# Minibinder design against a Caldilineaceae thioredoxin

The target is thiol reductase thioredoxin from Caldilineaceae.

Target sequence: MFDQLKKRLGIGRLPQKPHQETETASSPQSPSIVDVTDADFESVVLQSSLPAVVDFWAEWCQPCQVMSAYVSFLAKEYAGRLLVAALDTDENPQTPAHYHVMGLPTLLLLRNGEEVDRIVGVVGYEELKTRVEALLGRS

Starting binder: DDDLTIDDFEDYYYQQALYYYVKRLRILRKRGRRGDLTEEDEELEDRLIEDMMYIYYARERRRRLL

Computed backbone of the complex, before any changes:
Amino acid sequence: MFDQLKKRLGIGRLPQKPHQETETASSPQSPSIVDVTDADFESVVLQSSLPAVVDFWAEWCQPCQVMSAYVSFLAKEYAGRLLVAALDTDENPQTPAHYHVMGLPTLLLLRNGEEVDRIVGVVGYEELKTRVEALLGRS
Amino acid sequence: DDDLTIDDFEDYYYQQALYYYVKRLRILRKRGRRGDLTEEDEELEDRLIEDMMYIYYARERRRRLL
Repeated sequence: MFDQLKKRLGIGRLPQKPHQETETASSPQSPSIVDVTDADFESVVLQSSLPAVVDFWAEWCQPCQVMSAYVSFLAKEYAGRLLVAALDTDENPQTPAHYHVMGLPTLLLLRNGEEVDRIVGVVGYEELKTRVEALLGRS
Repeated sequence: DDDLTIDDFEDYYYQQALYYYVKRLRILRKRGRRGDLTEEDEELEDRLIEDMMYIYYARERRRRLL
């Protein structure tokens, strides 16, 4: 709304018309969470060149809302270094069954297509970041 | 002692606020899977995340100061 006023003052211009459409790198950058399904979990998550966090959630799961918010913070703070995905377990029952996800919320932390950690239930965002830092770099 | 307190009421509203934002983010993500996101939708997604982070850190700051 007041962006026009800023333009009239000659400060802050926003529209960057970019050549985003010509890019083949298909990528990503956006700080958003990738919505994944049973059909594309392997190609999106397991074949990712980045370490990944997968948020298993369901609409009836009230605590899932808190962890899903924290996972969205990860997507913003670790953009480019971490793949953040979310999977609706009511719509996609096969992947949770394969990984033996027995309770919600559950986060899987993966590196090179292999689960290396998981978090069941709600943890604080600082603890979550600590687990992500371990996932990203260790010795 | 997990009785309801003033902090419990604020936690309730905090969780309801996050629920609102997370639900909207989930809608945007499903539209993005179909390739339906506009530039405006991407800006909205970024703002929703920033709003949640603001609420989170404001609450964390208050809990520490007491």

All structures and binding effects described here are computed predictions, not measurements.

## Round 1: R29->Q

Binder R29, in helix 1, rests against target I33. R29->Q is predicted to strengthen binding and becomes the baseline, the design on which further substitutions are made. Glutamine keeps the I33 contact, while binder R33 gains packing on target D35 and binder Y57 hydrogen-bonds to target K129. The benefit may therefore be indirect.

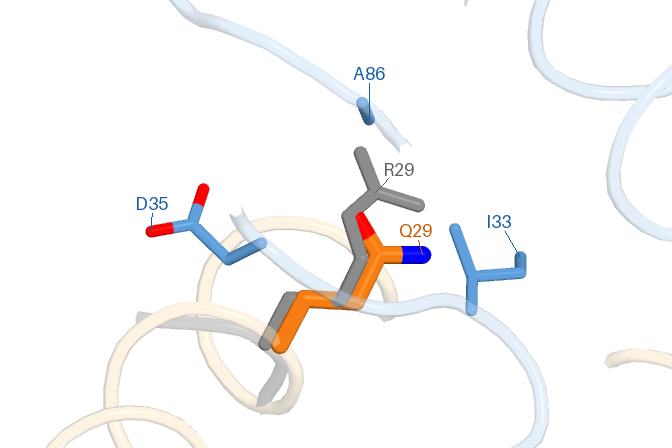
R29->Q near target I33, D35 and A86, with the old binder laid onto the new pose (old side chain gray, new orange, target residues blue). In every panel, a dashed line is a polar contact in that particular model; only those that persist from model to model count as bonds in the text.

## Round 2: L37->F

Binder L37, in the loop between the helices, has no lasting target contact. For the L37->F variant, predicted affinity improves, and it becomes the baseline. The ring lies against target loop residues Q29, S30 and P31, probably reaching a surface that the smaller leucine covers poorly.

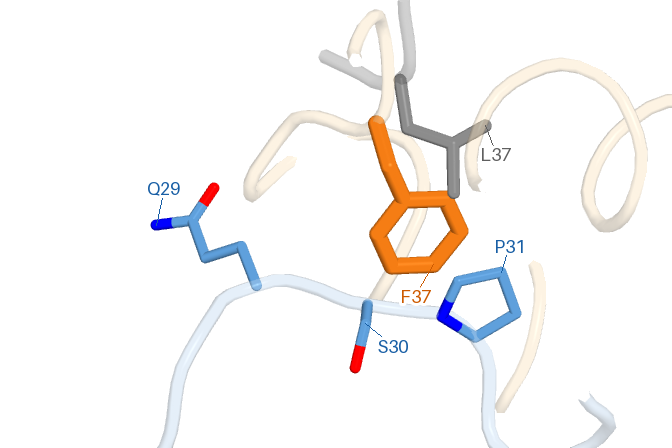
L37->F beside target Q29, S30 and P31.

## Round 3: E42->G

Binder E42, in helix 2, only grazes target Q29. Against the baseline, E42->G is computed to be equivalent and is not kept. Glycine makes no stable contact, suggesting that the glutamate contributes little.

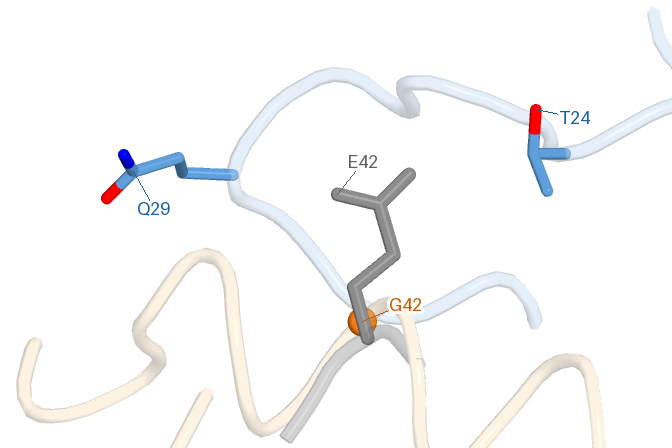
E42->G near target T24 and Q29.

## Round 4: D51->N

Binder D51, in helix 2, leans on target L14. The D51->N variant brings no predicted gain or loss, so the baseline stands. Asparagine gives up both the charge and the contact, and neither appears important.

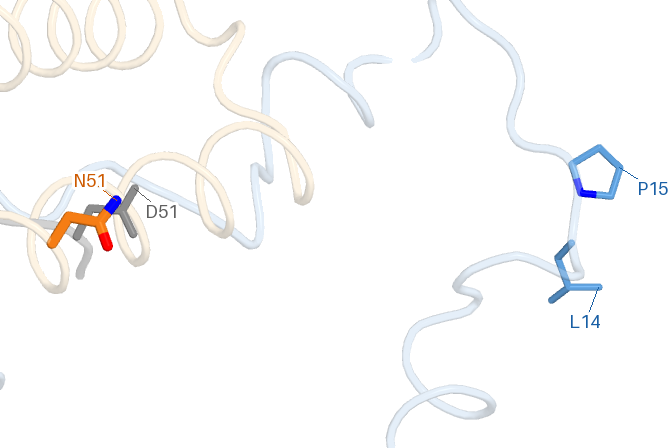
D51->N near target L14 and P15.

## Round 5: K30->Y

Binder K30, in helix 1, forms salt bridges with target D88 and E91. K30->Y is predicted to be affinity-neutral and is set aside. Tyrosine only brushes target D35. Either the bridges are dispensable, or other changes, such as a new hydrogen bond from binder Y14 to target Y70, offset their loss.

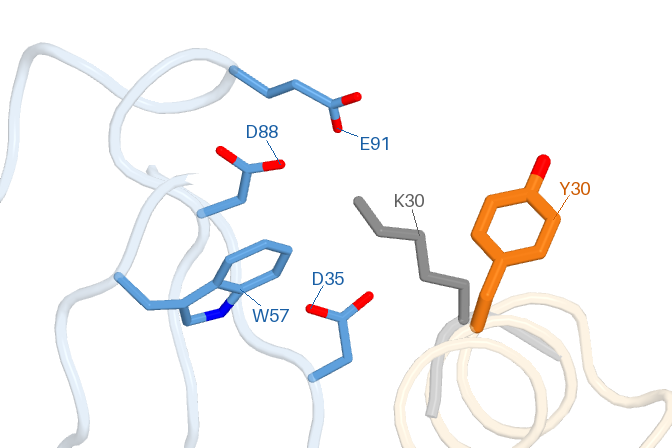
K30->Y with target D35, W57, D88 and E91.

## Round 6: R26->E

Binder R26, in helix 1, lies against target W57 and hydrogen-bonds to target S68. Predicted binding after R26->E is far weaker, and arginine stays. The variant cannot be placed reliably on the target, so its contacts are unknown. Glutamate probably cannot replace arginine's reach and hydrogen-bond donation, and it would bring negative charge near target E59.

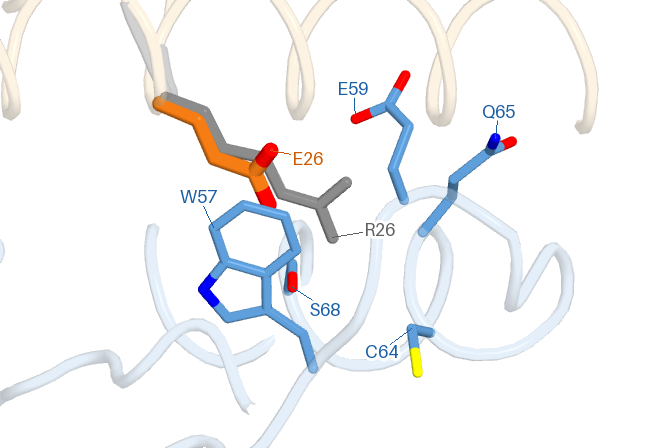
R26->E laid onto the earlier design's pose, with target W57, E59, C64, Q65 and S68.

## Round 7: K30->E

This substitution reverses the charge of binder K30, the partner of target D88 and E91. K30->E is predicted to weaken binding and is dropped. Glutamate loses the bridges and only skims target D35. Since tyrosine also loses them at no net cost, repulsion from this acidic patch is the likelier cause.

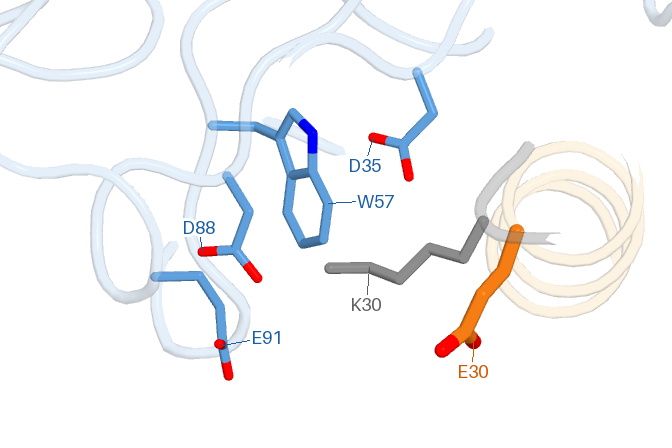
K30->E with target D35, W57, D88 and E91.

## Round 8: F9->W + Y54->D

Binder F9, in helix 1, touches target R8, and binder Y54, in helix 2, covers target I11, L14 and P15. For the F9->W + Y54->D variant, predicted affinity holds steady, and neither substitution is kept. The tryptophan has no regular partner and the aspartate scarcely reaches I11, suggesting that these contacts with the target's N-terminal stretch add little.

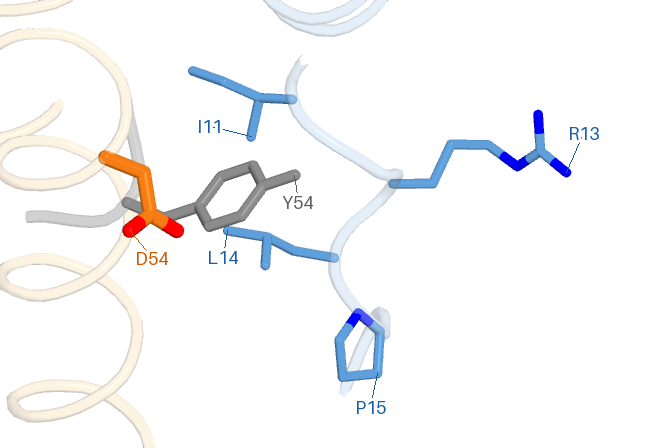
Y54->D near target I11, R13, L14 and P15.

## Round 9: D8->E + K30->R

Binder D8, in helix 1, has no stable contact, while K30 pairs with target D88 and E91. D8->E + K30->R is modelled as equivalent to the baseline, which is retained. The glutamate remains unengaged, and the arginine bridges to target D35 and E91. The acidic patch seems to accept either positive side chain.

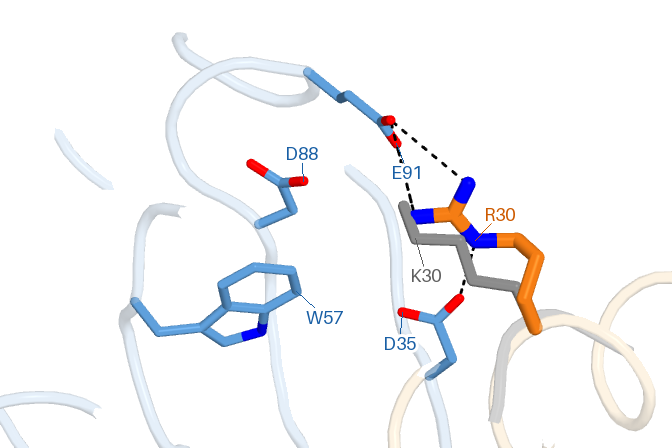
K30->R with target D35, W57, D88 and E91.

## Round 10: Q29->R + M53->Y

Binder Q29 touches target I33, and binder M53, in helix 2, sits against target F73, K76 and E77. The Q29->R + M53->Y variant is predicted to bind better and becomes the baseline.

The restored arginine contacts target I33 and D35, and the tyrosine contacts target L5, R8 and F73. The binder also shifts, bringing its Y14 to target V66 and Y70 and its Q15 to target Q62. Aromatic packing and the new seating of helix 1 may both help, but neither substitution is tested alone on this baseline.

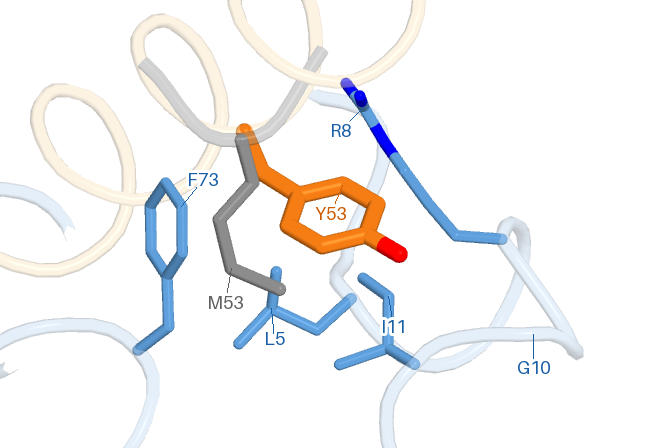
M53->Y with target L5, R8, G10, I11 and F73, the old binder laid onto the new pose.

## Round 11: Y57->Q

In the current baseline, binder Y57 of helix 2 has no persistent target contact. Y57->Q is classed as neutral for predicted affinity and is not adopted. Although the pose moves, glutamine finds no partner either, which may explain the tolerance.

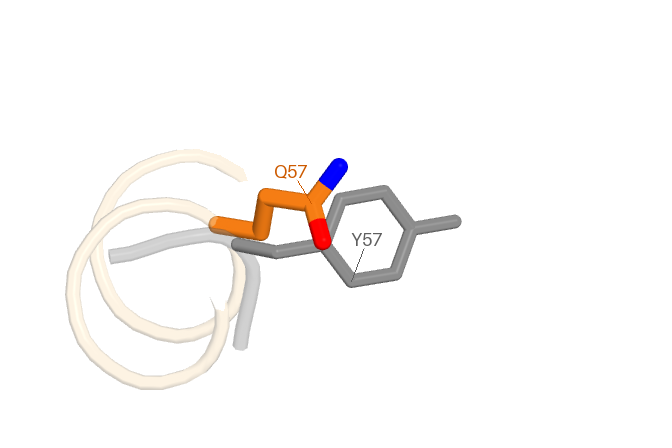
Y57->Q, with no target residue close enough to draw.

## Round 12: R33->E

Binder R33, in helix 1, packs against target D35, hydrogen-bonds to its backbone, and forms salt bridges with target D35 and D40. Binding after R33->E is computed to be far weaker, so the substitution is discarded. Glutamate puts a like charge beside D35, the pose shifts, and binder K30 loses its bridge to target E91. Replacing attraction with repulsion probably unseats this region.

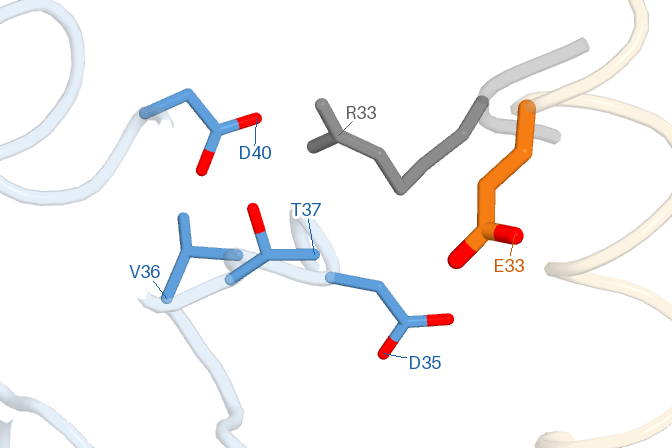
R33->E with target D35, V36, T37 and D40.

## Round 13: I6->A

Binder I6, early in helix 1, makes no sustained contact. I6->A is predicted to leave binding as it is, and the baseline stands. Alanine is likewise unengaged, so bulk here seems to matter little to the interface.

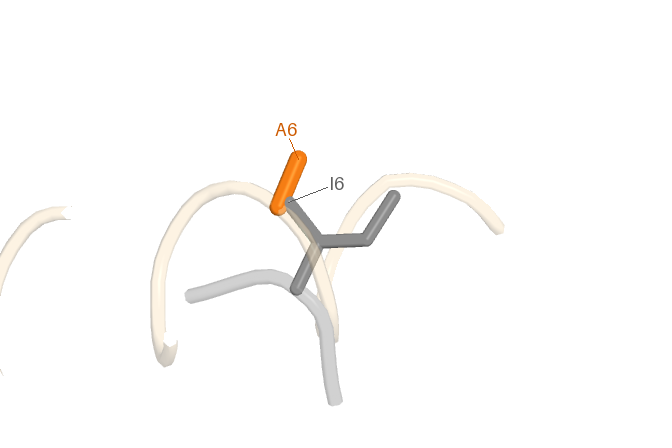
I6->A, with no target residue near enough to show.

## Round 14: F37->L + E42->Q

Binder F37 covers target Q29, S30 and P31, while binder E42 has no steady partner. For the F37->L + E42->Q variant, predicted affinity declines sharply, and both substitutions are dropped.

Leucine retains only P31, while glutamine touches target Q29 and hydrogen-bonds to its backbone. The binder moves, and its Y14 and Q15 lose their hold on target V66, Y70 and Q62. Loss of the ring is a plausible cause given round 2, though the glutamine may contribute.

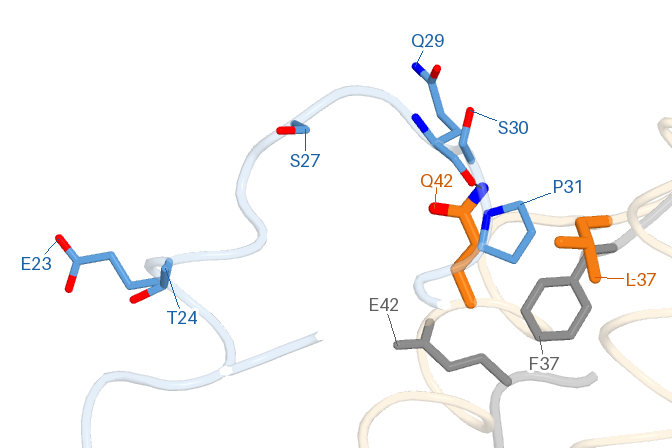
F37->L + E42->Q near target E23, T24, S27, Q29, S30 and P31.

## Round 15: Q15->E + A17->K

In helix 1, binder Q15 touches target Q62, and binder A17 has no lasting contact. Relative to the baseline, Q15->E + A17->K is predicted to be equivalent and is not carried forward. Glutamate preserves the Q62 contact and lysine stays free, so neither new charge appears to find a partner.

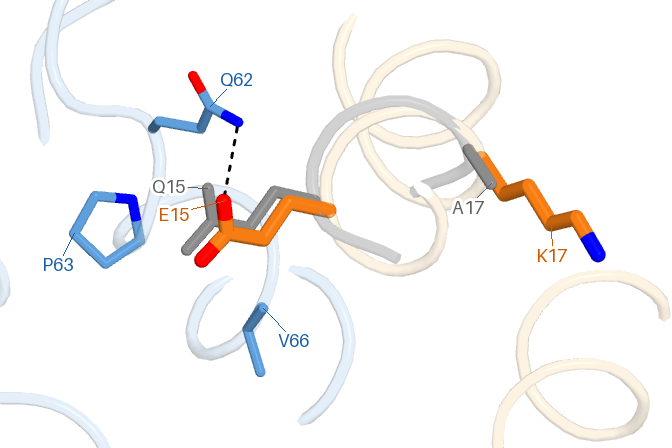
Q15->E + A17->K near target Q62, P63 and V66.

## Round 16: Y14->H + E45->P

Binder Y14, in helix 1, rests on target V66 and hydrogen-bonds to target Y70. Binder E45, in helix 2, lies against target P31 and S32, hydrogen-bonds to the side chain and backbone of S32, and forms a salt bridge with target K76. The Y14->H + E45->P variant is expected to bind far worse and is dropped.

Neither new residue holds a target contact, and the pose shifts. Proline removes the glutamate's polar network and may distort the helix, while histidine offers less hydrophobic surface than tyrosine. Their shares of the loss cannot be separated.

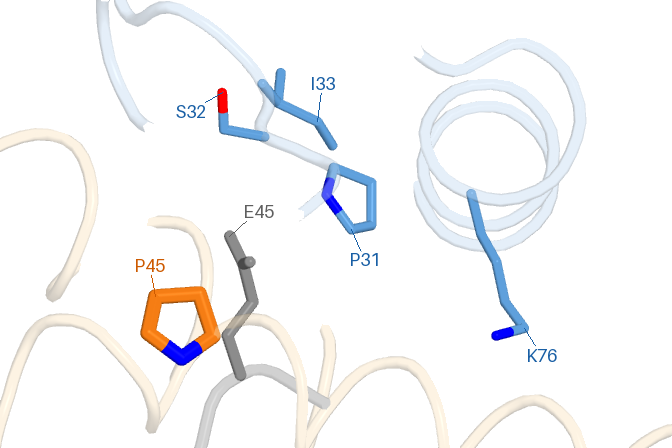
E45->P with target P31, S32, I33 and K76.

## Round 17: Y14->F

This substitution removes the hydroxyl from binder Y14, which contacts target V66 and Y70. Y14->F is computed to be affinity-neutral, and tyrosine stays. Phenylalanine keeps the V66 packing without the hydrogen bond to Y70, suggesting that the bond is optional.

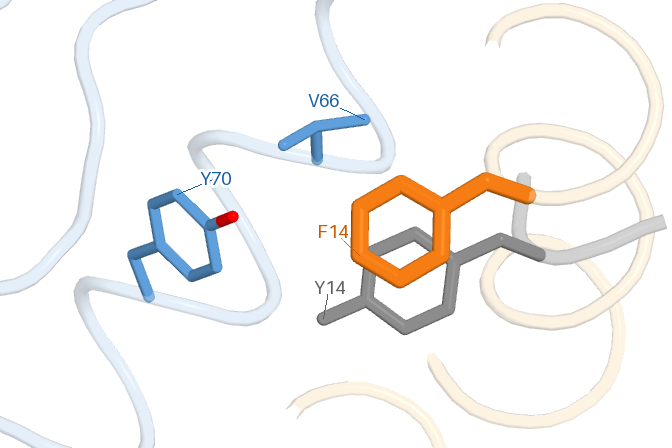
Y14->F beside target V66 and Y70.

## Round 18: L18->M

Binder L18, in helix 1, nestles against target V66 and A69. Predicted binding after L18->M is about the same, so leucine remains. Methionine keeps those contacts and also reaches target Q65. Either hydrophobic side chain seems to cover this patch adequately.

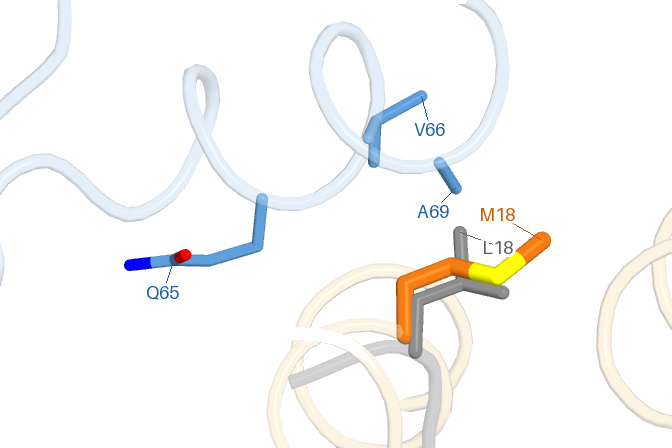
L18->M with target Q65, V66 and A69.

## Round 19: R33->K

Binder R33 engages the backbone of target D35 and the charges of target D35 and D40. R33->K leaves predicted binding essentially unchanged and is not adopted. Lysine keeps the D35 packing and backbone hydrogen bond and the D40 salt bridge, though not the D35 bridge. Together with round 12, this suggests that charge matters more here than arginine's shape.

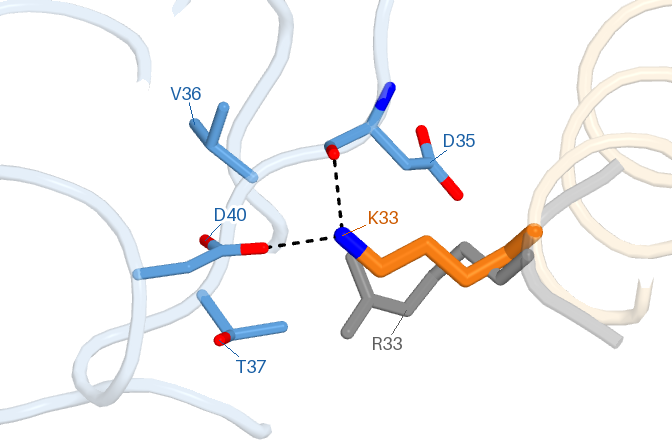
R33->K with target D35, V36, T37 and D40.

## Final design: L37->F + M53->Y

The best design is the baseline set in round 10, predicted to bind far better than the start, with a confidently modelled interface. Binder position 29 has returned to arginine, leaving L37->F + M53->Y as the net change.

Final binder: DDDLTIDDFEDYYYQQALYYYVKRLRILRKRGRRGDFTEEDEELEDRLIEDMYYIYYARERRRRLL

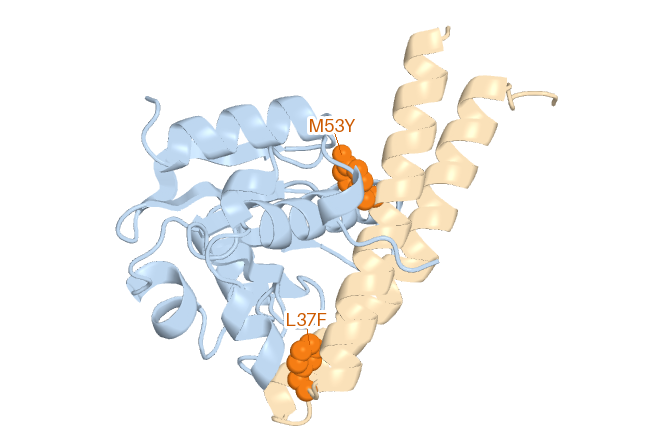
The final complex, with the target pale blue, the binder pale orange and side chains that differ from the start as orange spheres.

## What this target wants from a binder

The predictions favor positive charge where helix 1 faces the target's acidic surface: arginine at binder position 26, beside target W57, E59 and S68, and arginine or lysine at 33, beside target D35 and D40. Binder position 30 accepts lysine, arginine or tyrosine. Glutamate is disfavored at all of these sites, especially 26 and 33.

They also favor phenylalanine at binder position 37, against target Q29 to P31, and tyrosine at 53, against target L5, R8 and F73, although the latter is tested only together with the return of binder R29. Binder position 14 takes tyrosine or phenylalanine, and 18 takes leucine or methionine. Binder V22, I49, M52 and Y56 complete the modelled packing around target A69 and F73, but are never varied.

The substitutions tried at binder positions 6, 8, 9, 15, 17, 51, 54 and 57 make little predicted difference. The predictions argue against shrinking binder F37, and for retaining E45 and the ring packing at 14, whose joint replacement by proline and histidine is strongly disfavored.